# Fitting a minibinder to the helix and strand edge of a thioesterase

The surface covered here is a stretch of helix lying beside an exposed β-strand on a PaaI family thioesterase from a Chloroflexota bacterium. A 79-residue minibinder sets its own helix against the first and pairs a strand with the second.

Target sequence: MVFRRSGERIVADFTPQPGHQGFPGLLHGGIVATLLDETLSRTGALRREWLMTGRLEIRYRRPAPIGRPMRVWGAIVGERPGAVRAEGALELEDGTVIADARGTFLPLPTAAQTETLARYPEFAEYWKR

Starting binder: MRRYRFSPDAVLEVLPDNRYRYIRRDRETGEERSFEIVFEGGRFRLIRVSPPEALDMFALFEVLYFLSRRYGTFRFEFS

The predicted pose of the binder on its target:
Amino acid sequence: MVFRRSGERIVADFTPQPGHQGFPGLLHGGIVATLLDETLSRTGALRREWLMTGRLEIRYRRPAPIGRPMRVWGAIVGERPGAVRAEGALELEDGTVIADARGTFLPLPTAAQTETLARYPEFAEYWKR
Amino acid sequence: MRRYRFSPDAVLEVLPDNRYRYIRRDRETGEERSFEIVFEGGRFRLIRVSPPEALDMFALFEVLYFLSRRYGTFRFEFS
């Protein structure tokens, strides 16, 4: 799954595979949450910032069927000193909303970024993307 | 104490006052990682991570989704 910029949105397309199911035939809700959090955090790319989650709210609207093409998207909807508000959704190919999210995301302080990379070098790949 | 097993290596413990502790033990190294969350004020909050720098975000969201069905909401705040 590859994220791309599309106008003022961060977007990725994917088709859930059986290894990602929770209930039979359905994408696990924890995976849905991870996708939405990651997508909203990646809106930092629109500002050239690494964002971390401050608050996250998710509404699960419909079951997420395995094997159906889906799109996840995120967009910045507001900014204030030290915080970015973002929203997004996971949708089927026909536009049906599976789940939507909103949250507050914080620019990662330089010191925290340095400390994180020092303790967990594997996260350096995240910054290169 | 009531517990929910998430995998052979991971459990979620039910604590008093709407608190929950997720514990995962690496079978190869014996290293233990945990976090604790509480539900209060209509939302979940992260209140402990051990070791402090070792939060597993996927595990956190898996736990939050599991509990959100009990509380009827997925509202979460780092604190």

The target's helix presents Gly29, Gly30, Ile31, Ala33, Thr34 and Asp37, while its strand runs from Thr53 to Tyr60. Nothing here is measured in a lab: every structure is computed, and every effect is judged from the predicted interface. All replacements are in the binder, and each mutant is built on and compared with the running best, initially the starting design.

## 1. What does Phe74Tyr/Phe76Glu/Glu77Tyr do?

Predicted affinity falls sharply, and the model cannot place the binder reliably. In the starting design, Phe74 rests against the target's Ala33, Ile58 and Tyr60, Phe76 hydrogen-bonds to the backbone of target Leu56, and Glu77 forms a salt bridge with target Arg55. Adding polarity at 74 and 76 while removing that bridge's acid could all contribute.

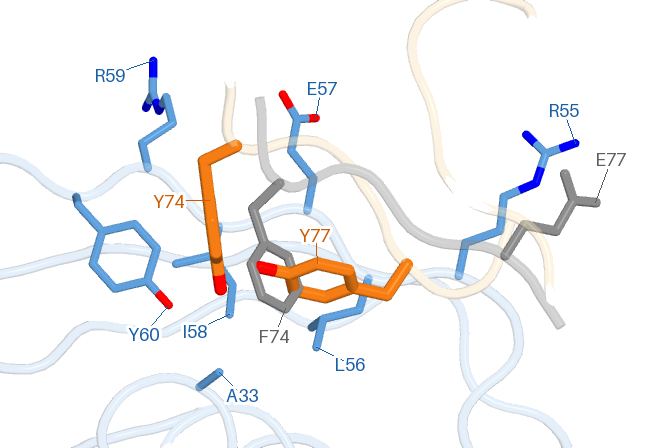
Phe74Tyr and Glu77Tyr laid onto the earlier pose near target Ala33, Arg55, Ile58 and Tyr60, with old side chains gray, new ones orange and target residues blue. Each close-up shows one of several predicted models, with close polar atoms joined by dashes; a bond that most other predictions lack is treated as absent in the text.

## 2. How does Glu31Arg/Ala54Pro/Tyr65Phe fare?

Computed binding is essentially unchanged, so the starting design stays. Binder positions 31 and 54 have no lasting contact with the target in either form. Phe65 lies against the target's Gly29 and Tyr60 just as the tyrosine does, suggesting that the hydroxyl is dispensable here.

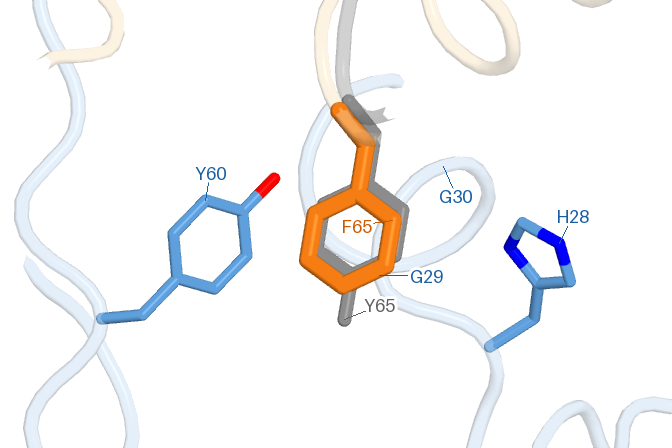
Tyr65Phe beside target His28, Gly29, Gly30 and Tyr60.

## 3. Does Arg43Lys/Glu53Val make a difference?

The mutant performs about the same in silico and is not kept. Binder Arg43 sits near the similarly charged target Arg55, whereas lysine makes no persistent contact, and binder position 53 stays clear throughout. Easing the apparent repulsion brings no evident gain.

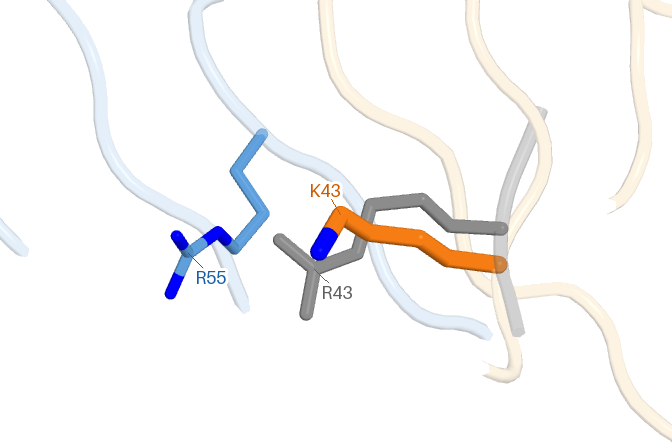
Arg43Lys near target Arg55.

## 4. What comes of Phe58Met/Phe61Tyr/Glu62Thr?

Predicted affinity rises, and this mutant becomes the running best. Tyr61 retains the phenylalanine's contacts with the target's Ala33, Thr34, Asp37 and Leu56, and adds a hydrogen bond to Asp37. The flexible Met58 reaches target Thr34 as well as Ile31, while Thr62, like the glutamate before it, only grazes target His28 and Gly30.

A ring that keeps its packing while offering a hydroxyl to a carboxylate is an attractive explanation, although the gain belongs to the replacements as a group.

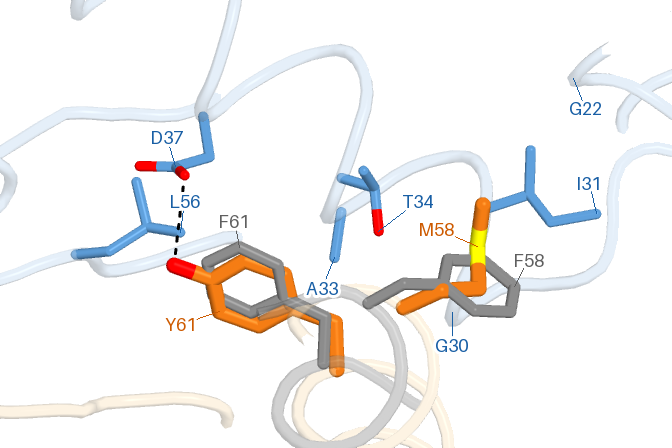
Phe61Tyr and Phe58Met among target Ile31, Ala33, Thr34, Asp37 and Leu56.

## 5. What happens with Val49Leu/Ala54Gly/Tyr65Phe?

Computed binding goes down. The contacts do not explain it: binder positions 49 and 54 remain off the interface, and Phe65 still meets target Gly29 and Tyr60. Since Tyr65Phe is tolerated in mutant 2, an indirect effect on the binder's fold, such as a looser loop with glycine, is one possibility.

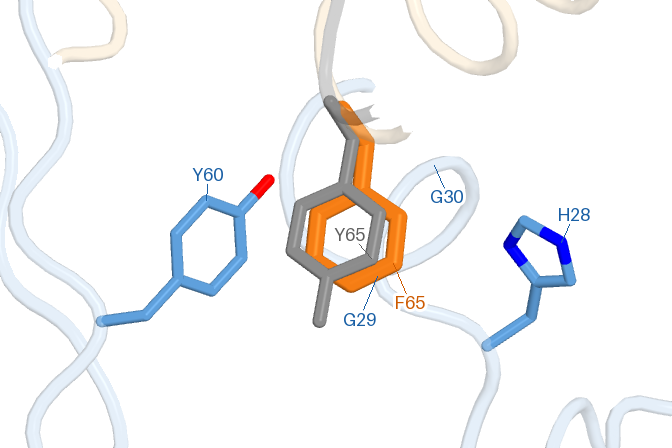
Tyr65Phe alongside target Gly29 and Tyr60.

## 6. Where does Arg43Met/Phe74Tyr lead?

This pair is predicted to diminish binding greatly. Met43 trades charge repulsion for packing against target Arg55, and binder Arg75 is no longer close to target Arg102, both seemingly helpful shifts. However, Tyr74 loses touch with target Tyr60, though it keeps Ala33 and Ile58, backbone hydrogen bond included. The added hydroxyl may fit poorly in this largely nonpolar spot.

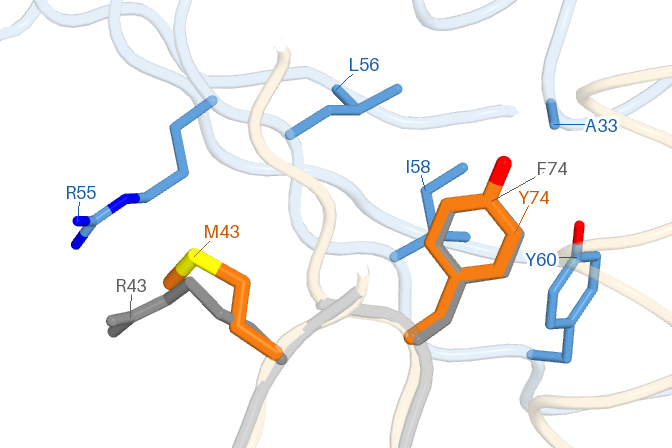
Phe74Tyr and Arg43Met with target Ala33, Arg55, Ile58 and Tyr60.

## 7. What is the effect of Met57Lys/Phe76Met?

The mutant outperforms the running best in silico and takes its place, so Lys57 and Met76 join Met58, Tyr61 and Thr62. Where Met57 only brushes the target's Thr34 and Asp37, lysine forms a salt bridge with Asp37. Met76 preserves the backbone hydrogen bond to target Leu56.

The target's aspartate now has both a charged partner and a hydrogen-bonding tyrosine. That is the likeliest source of the gain, though Met76 may contribute.

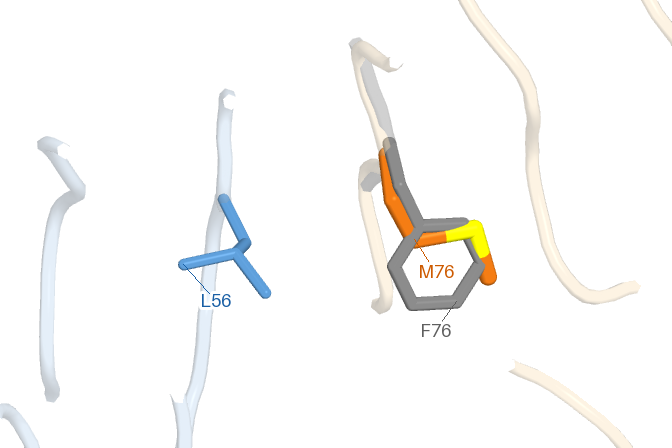
Phe76Met next to target Leu56.

## 8. How does Phe74Glu/Phe78Tyr/Ser79Leu compare?

It is computed to be strongly unfavorable. Glu74 still touches target Tyr60 but gives up Ala33 and Ile58, including the backbone hydrogen bond. Tyr78 reproduces the phenylalanine's contacts with target Thr53 and Gly54, and Leu79, like serine, hardly engages. The likely problem is a carboxylate where a nonpolar ring helps hold the strands together.

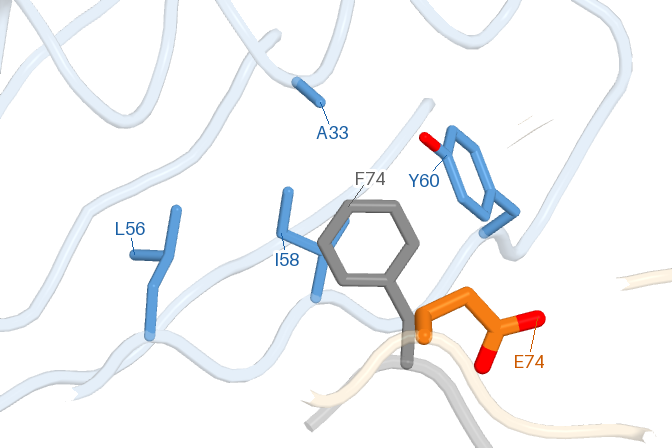
Phe74Glu facing target Ala33, Leu56, Ile58 and Tyr60.

## 9. What follows from Tyr61Asp/Met76Phe?

Computed binding drops steeply, leaving no dependable model of the complex. Phe76 simply restores a residue that pairs with target Leu56 in earlier designs, so suspicion falls on Asp61. It removes a ring spanning the target's Gly30, Ala33, Thr34, Asp37 and Leu56, and would put a negative charge beside Asp37.

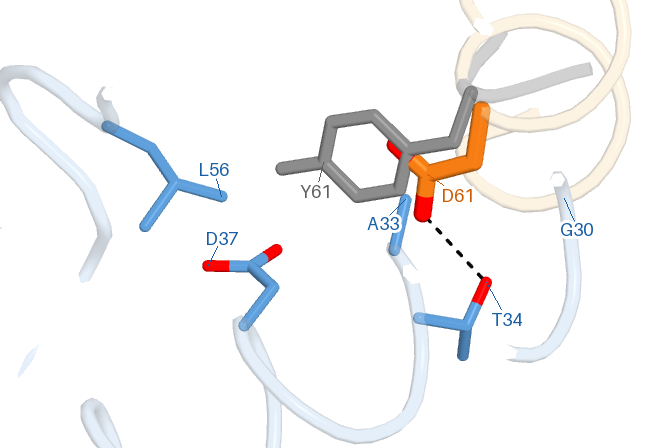
Tyr61Asp with target Gly30, Ala33, Thr34, Asp37 and Leu56.

## 10. And Lys57Ile/Met76Phe?

Predicted affinity falls. Ile57 loses the salt bridge to target Asp37 and finds no stable contact in return, while Phe76 maintains the backbone bond to target Leu56. This supports a role for the lysine's charge, although both positions again change together.

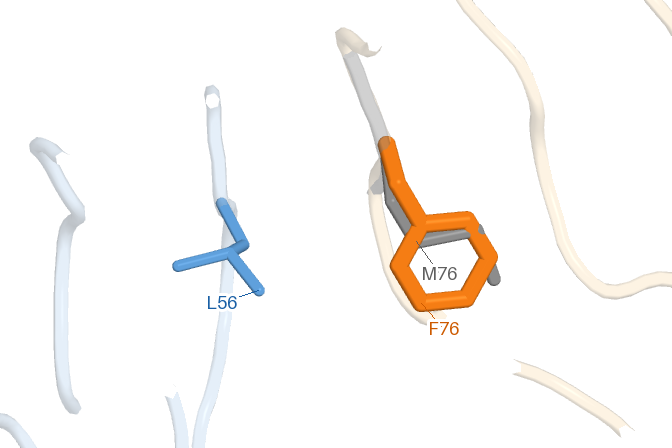
Met76Phe beside target Leu56.

## 11. What does Tyr61Leu/Tyr65Glu/Arg75Lys bring?

The mutant underperforms by a wide margin in silico, and its placement is uncertain. Leu61 cannot hydrogen-bond to target Asp37, and Glu65 removes the ring covering target Gly29 and Tyr60. Lys75 keeps the charge that lets arginine pair with target Glu57, so the lost aromatic rings seem the more probable cause.

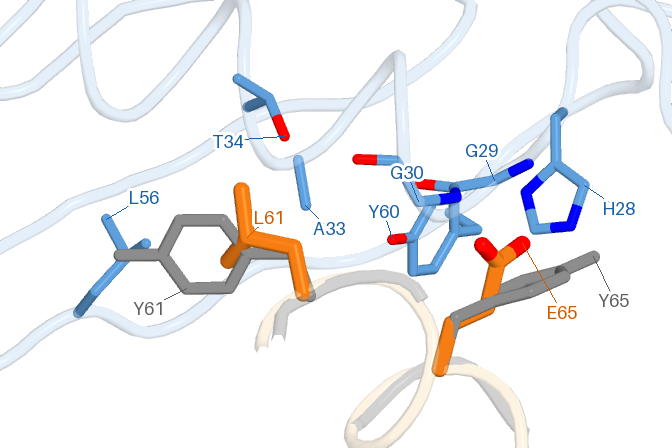
Tyr61Leu and Tyr65Glu laid onto the earlier pose near target Gly29, Ala33, Thr34, Leu56 and Tyr60.

## 12. How does Tyr61Asp/Tyr65Phe turn out?

Predicted affinity plunges, with no trustworthy binding arrangement. In earlier mutants Phe65 preserves the contacts with target Gly29 and Tyr60. Asp61, shared with mutant 9, is the stronger suspect, being short and charged like the target's nearby Asp37.

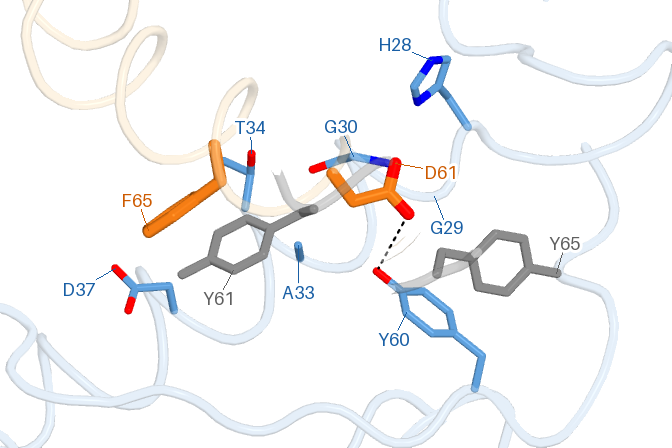
Tyr61Asp and Tyr65Phe with target Gly29, Ala33, Thr34, Asp37 and Tyr60.

## 13. What about Arg43Glu/Tyr61Glu?

The combination is computed to be highly unfavorable, and the binder finds no convincing position. Glu43 could in principle attract target Arg55, which arginine would repel. Any such benefit appears outweighed by Glu61, which is longer than aspartate but still replaces the ring with an acid near target Asp37.

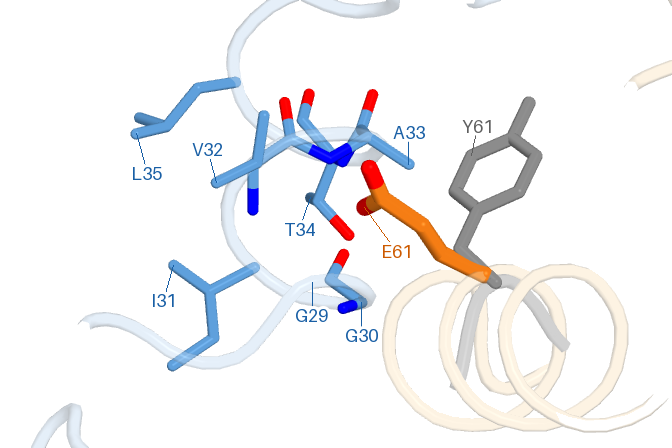
Tyr61Glu laid onto the earlier pose beside target Gly29 through Leu35.

## 14. What results from Phe74Leu/Arg75Tyr/Met76Arg?

Computed binding goes far down, and the docking becomes unreliable. Leu74 offers less surface than phenylalanine to the target's Ala33, Ile58 and Tyr60. Tyr75 cannot form arginine's salt bridge with target Glu57, and Arg76 introduces charge where the binder pairs with target Leu56. Any of these could unsettle the strand pairing.

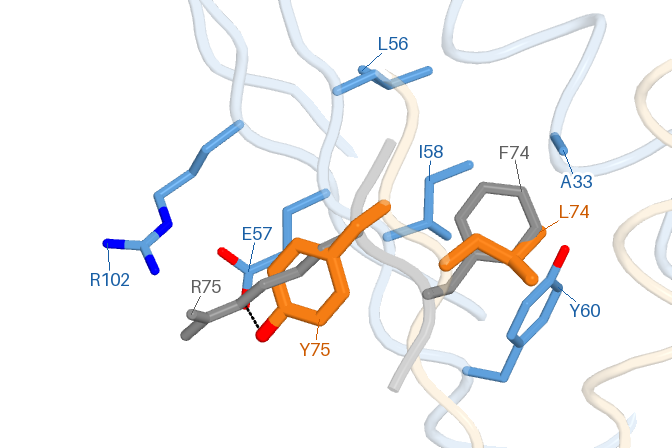
Phe74Leu and Arg75Tyr near target Ala33, Glu57, Ile58, Tyr60 and Arg102.

## 15. Does Lys57Tyr/Ser79Leu change the picture?

The pair is predicted to diminish binding. Tyr57 gives up the salt bridge with target Asp37 and merely skims Thr34. Leu79 settles against target Gly54 and Leu106, which serine hardly reaches, and binder Phe78 gains packing against Gly54. As in mutant 10, the lost bridge is a plausible cause, and the extra contacts at the tail apparently cannot compensate.

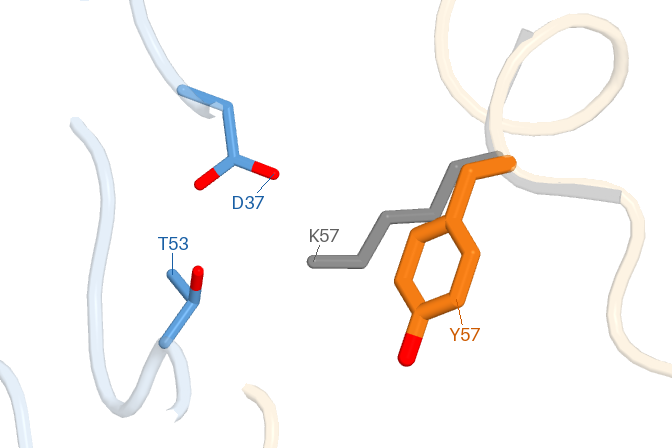
Lys57Tyr with target Asp37 and Thr53.

## 16. How does Met58Gln/Tyr61Gln/Glu77Gln perform?

It underperforms severely in silico, yielding no credible complex. Polar amides replace both the methionine against target Ile31 and Thr34 and the tyrosine ring, while Gln77 lacks the charge to bridge to target Arg55. Glutamine at 61 could still donate a hydrogen bond, but that possibility does not rescue this combination.

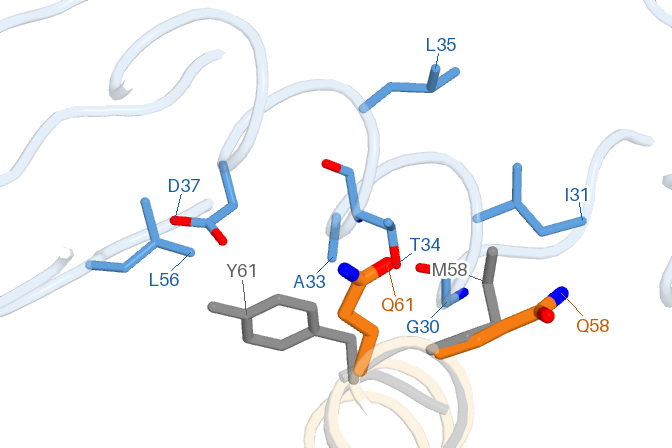
Tyr61Gln and Met58Gln laid onto the earlier pose near target Ile31, Ala33, Thr34, Asp37 and Leu56.

## 17. What does Lys57Glu/Tyr61Asn produce?

Predicted affinity falls a long way, and the binder's position is unresolved. Both partners of target Asp37 change at once. The binder's new Glu57 would repel it, and Asn61 is probably too short to reproduce the tyrosine's hydrogen bond and packing.

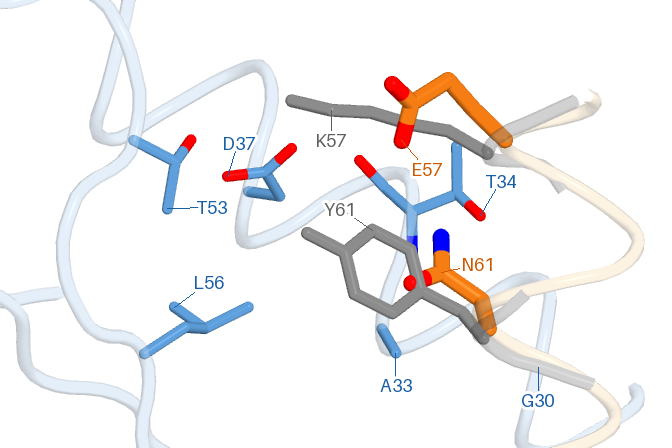
Tyr61Asn and Lys57Glu laid onto the earlier pose around target Ala33, Thr34, Asp37 and Leu56.

## 18. Where does Tyr61Leu/Glu77His land?

Computed binding is much weaker, without a well-defined pose. Leucine is nonpolar but lacks the tyrosine's flat face and its hydroxyl for target Asp37, and histidine removes the acid paired with target Arg55. Together with mutant 11, this hints that hydrophobicity alone is insufficient at binder position 61.

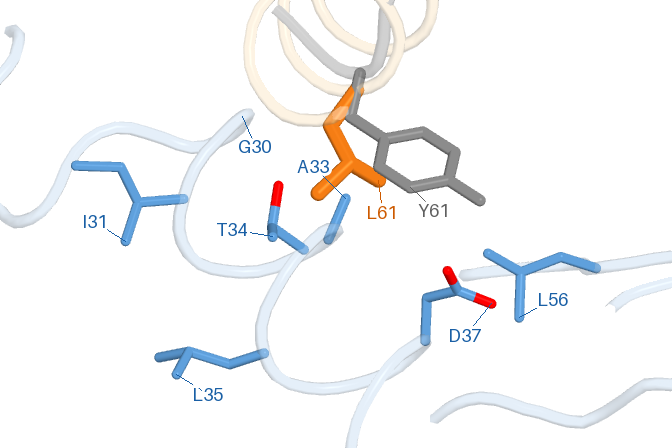
Tyr61Leu laid onto the earlier pose near target Gly30, Ala33, Thr34, Asp37 and Leu56.

## 19. What happens with Tyr61Arg/Phe74Val?

These replacements are predicted to diminish binding drastically, and the model settles on no reliable arrangement. Arg61 might pair with target Asp37, but it would bring charge against Ala33 and Leu56. Val74 is probably too small to span target Ala33, Ile58 and Tyr60. With both rings gone, their separate costs remain unknown.

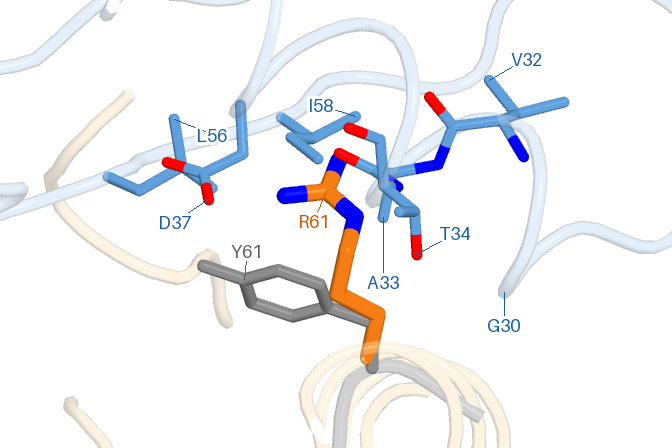
Tyr61Arg laid onto the earlier pose among target Gly30, Ala33, Thr34, Asp37, Leu56 and Ile58.

## What does this target want from a binder?

The best design overall is mutant 7, which carries Met57Lys/Phe58Met/Phe61Tyr/Glu62Thr/Phe76Met. Its interface is confidently modelled, and its predicted binding is far better than the starting design's.

Final binder: MRRYRFSPDAVLEVLPDNRYRYIRRDRETGEERSFEIVFEGGRFRLIRVSPPEALDKMALYTVLYFLSRRYGTFRMEFS

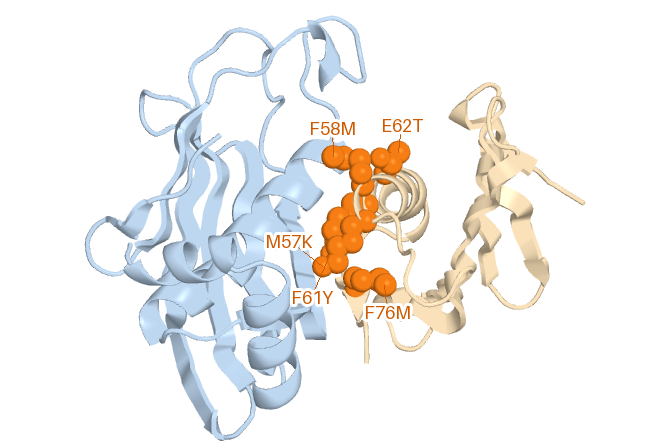
The final complex, with the target pale blue, the binder pale orange and side chains that differ from the start as orange spheres.

On the binder's helix, the predictions favor an aromatic ring at 61, covering the target's Ala33, Thr34 and Leu56. Tyrosine there and lysine at 57 give target Asp37 a hydrogen bond and a salt bridge. The favored design also has Met58 against target Ile31 and Thr34, Thr62 against His28, and a ring at 65 over Gly29 and Tyr60.

Along the strand edge, the predictions favor phenylalanine at binder position 74 and a nonpolar residue such as methionine at 76. Binder positions 74, 76 and 78 make backbone hydrogen bonds to target Ile58, Leu56 and Gly54, respectively, with Phe78 also covering Thr53. Between them, binder Arg75 and Glu77 complement target Glu57 and Arg55.

The changes to avoid are acids near target Asp37, nonaromatic residues at binder position 61, loss of Lys57's charge and replacement of Phe74, even by tyrosine. Each occurs only in mutants with poorer predicted binding, though always alongside other replacements.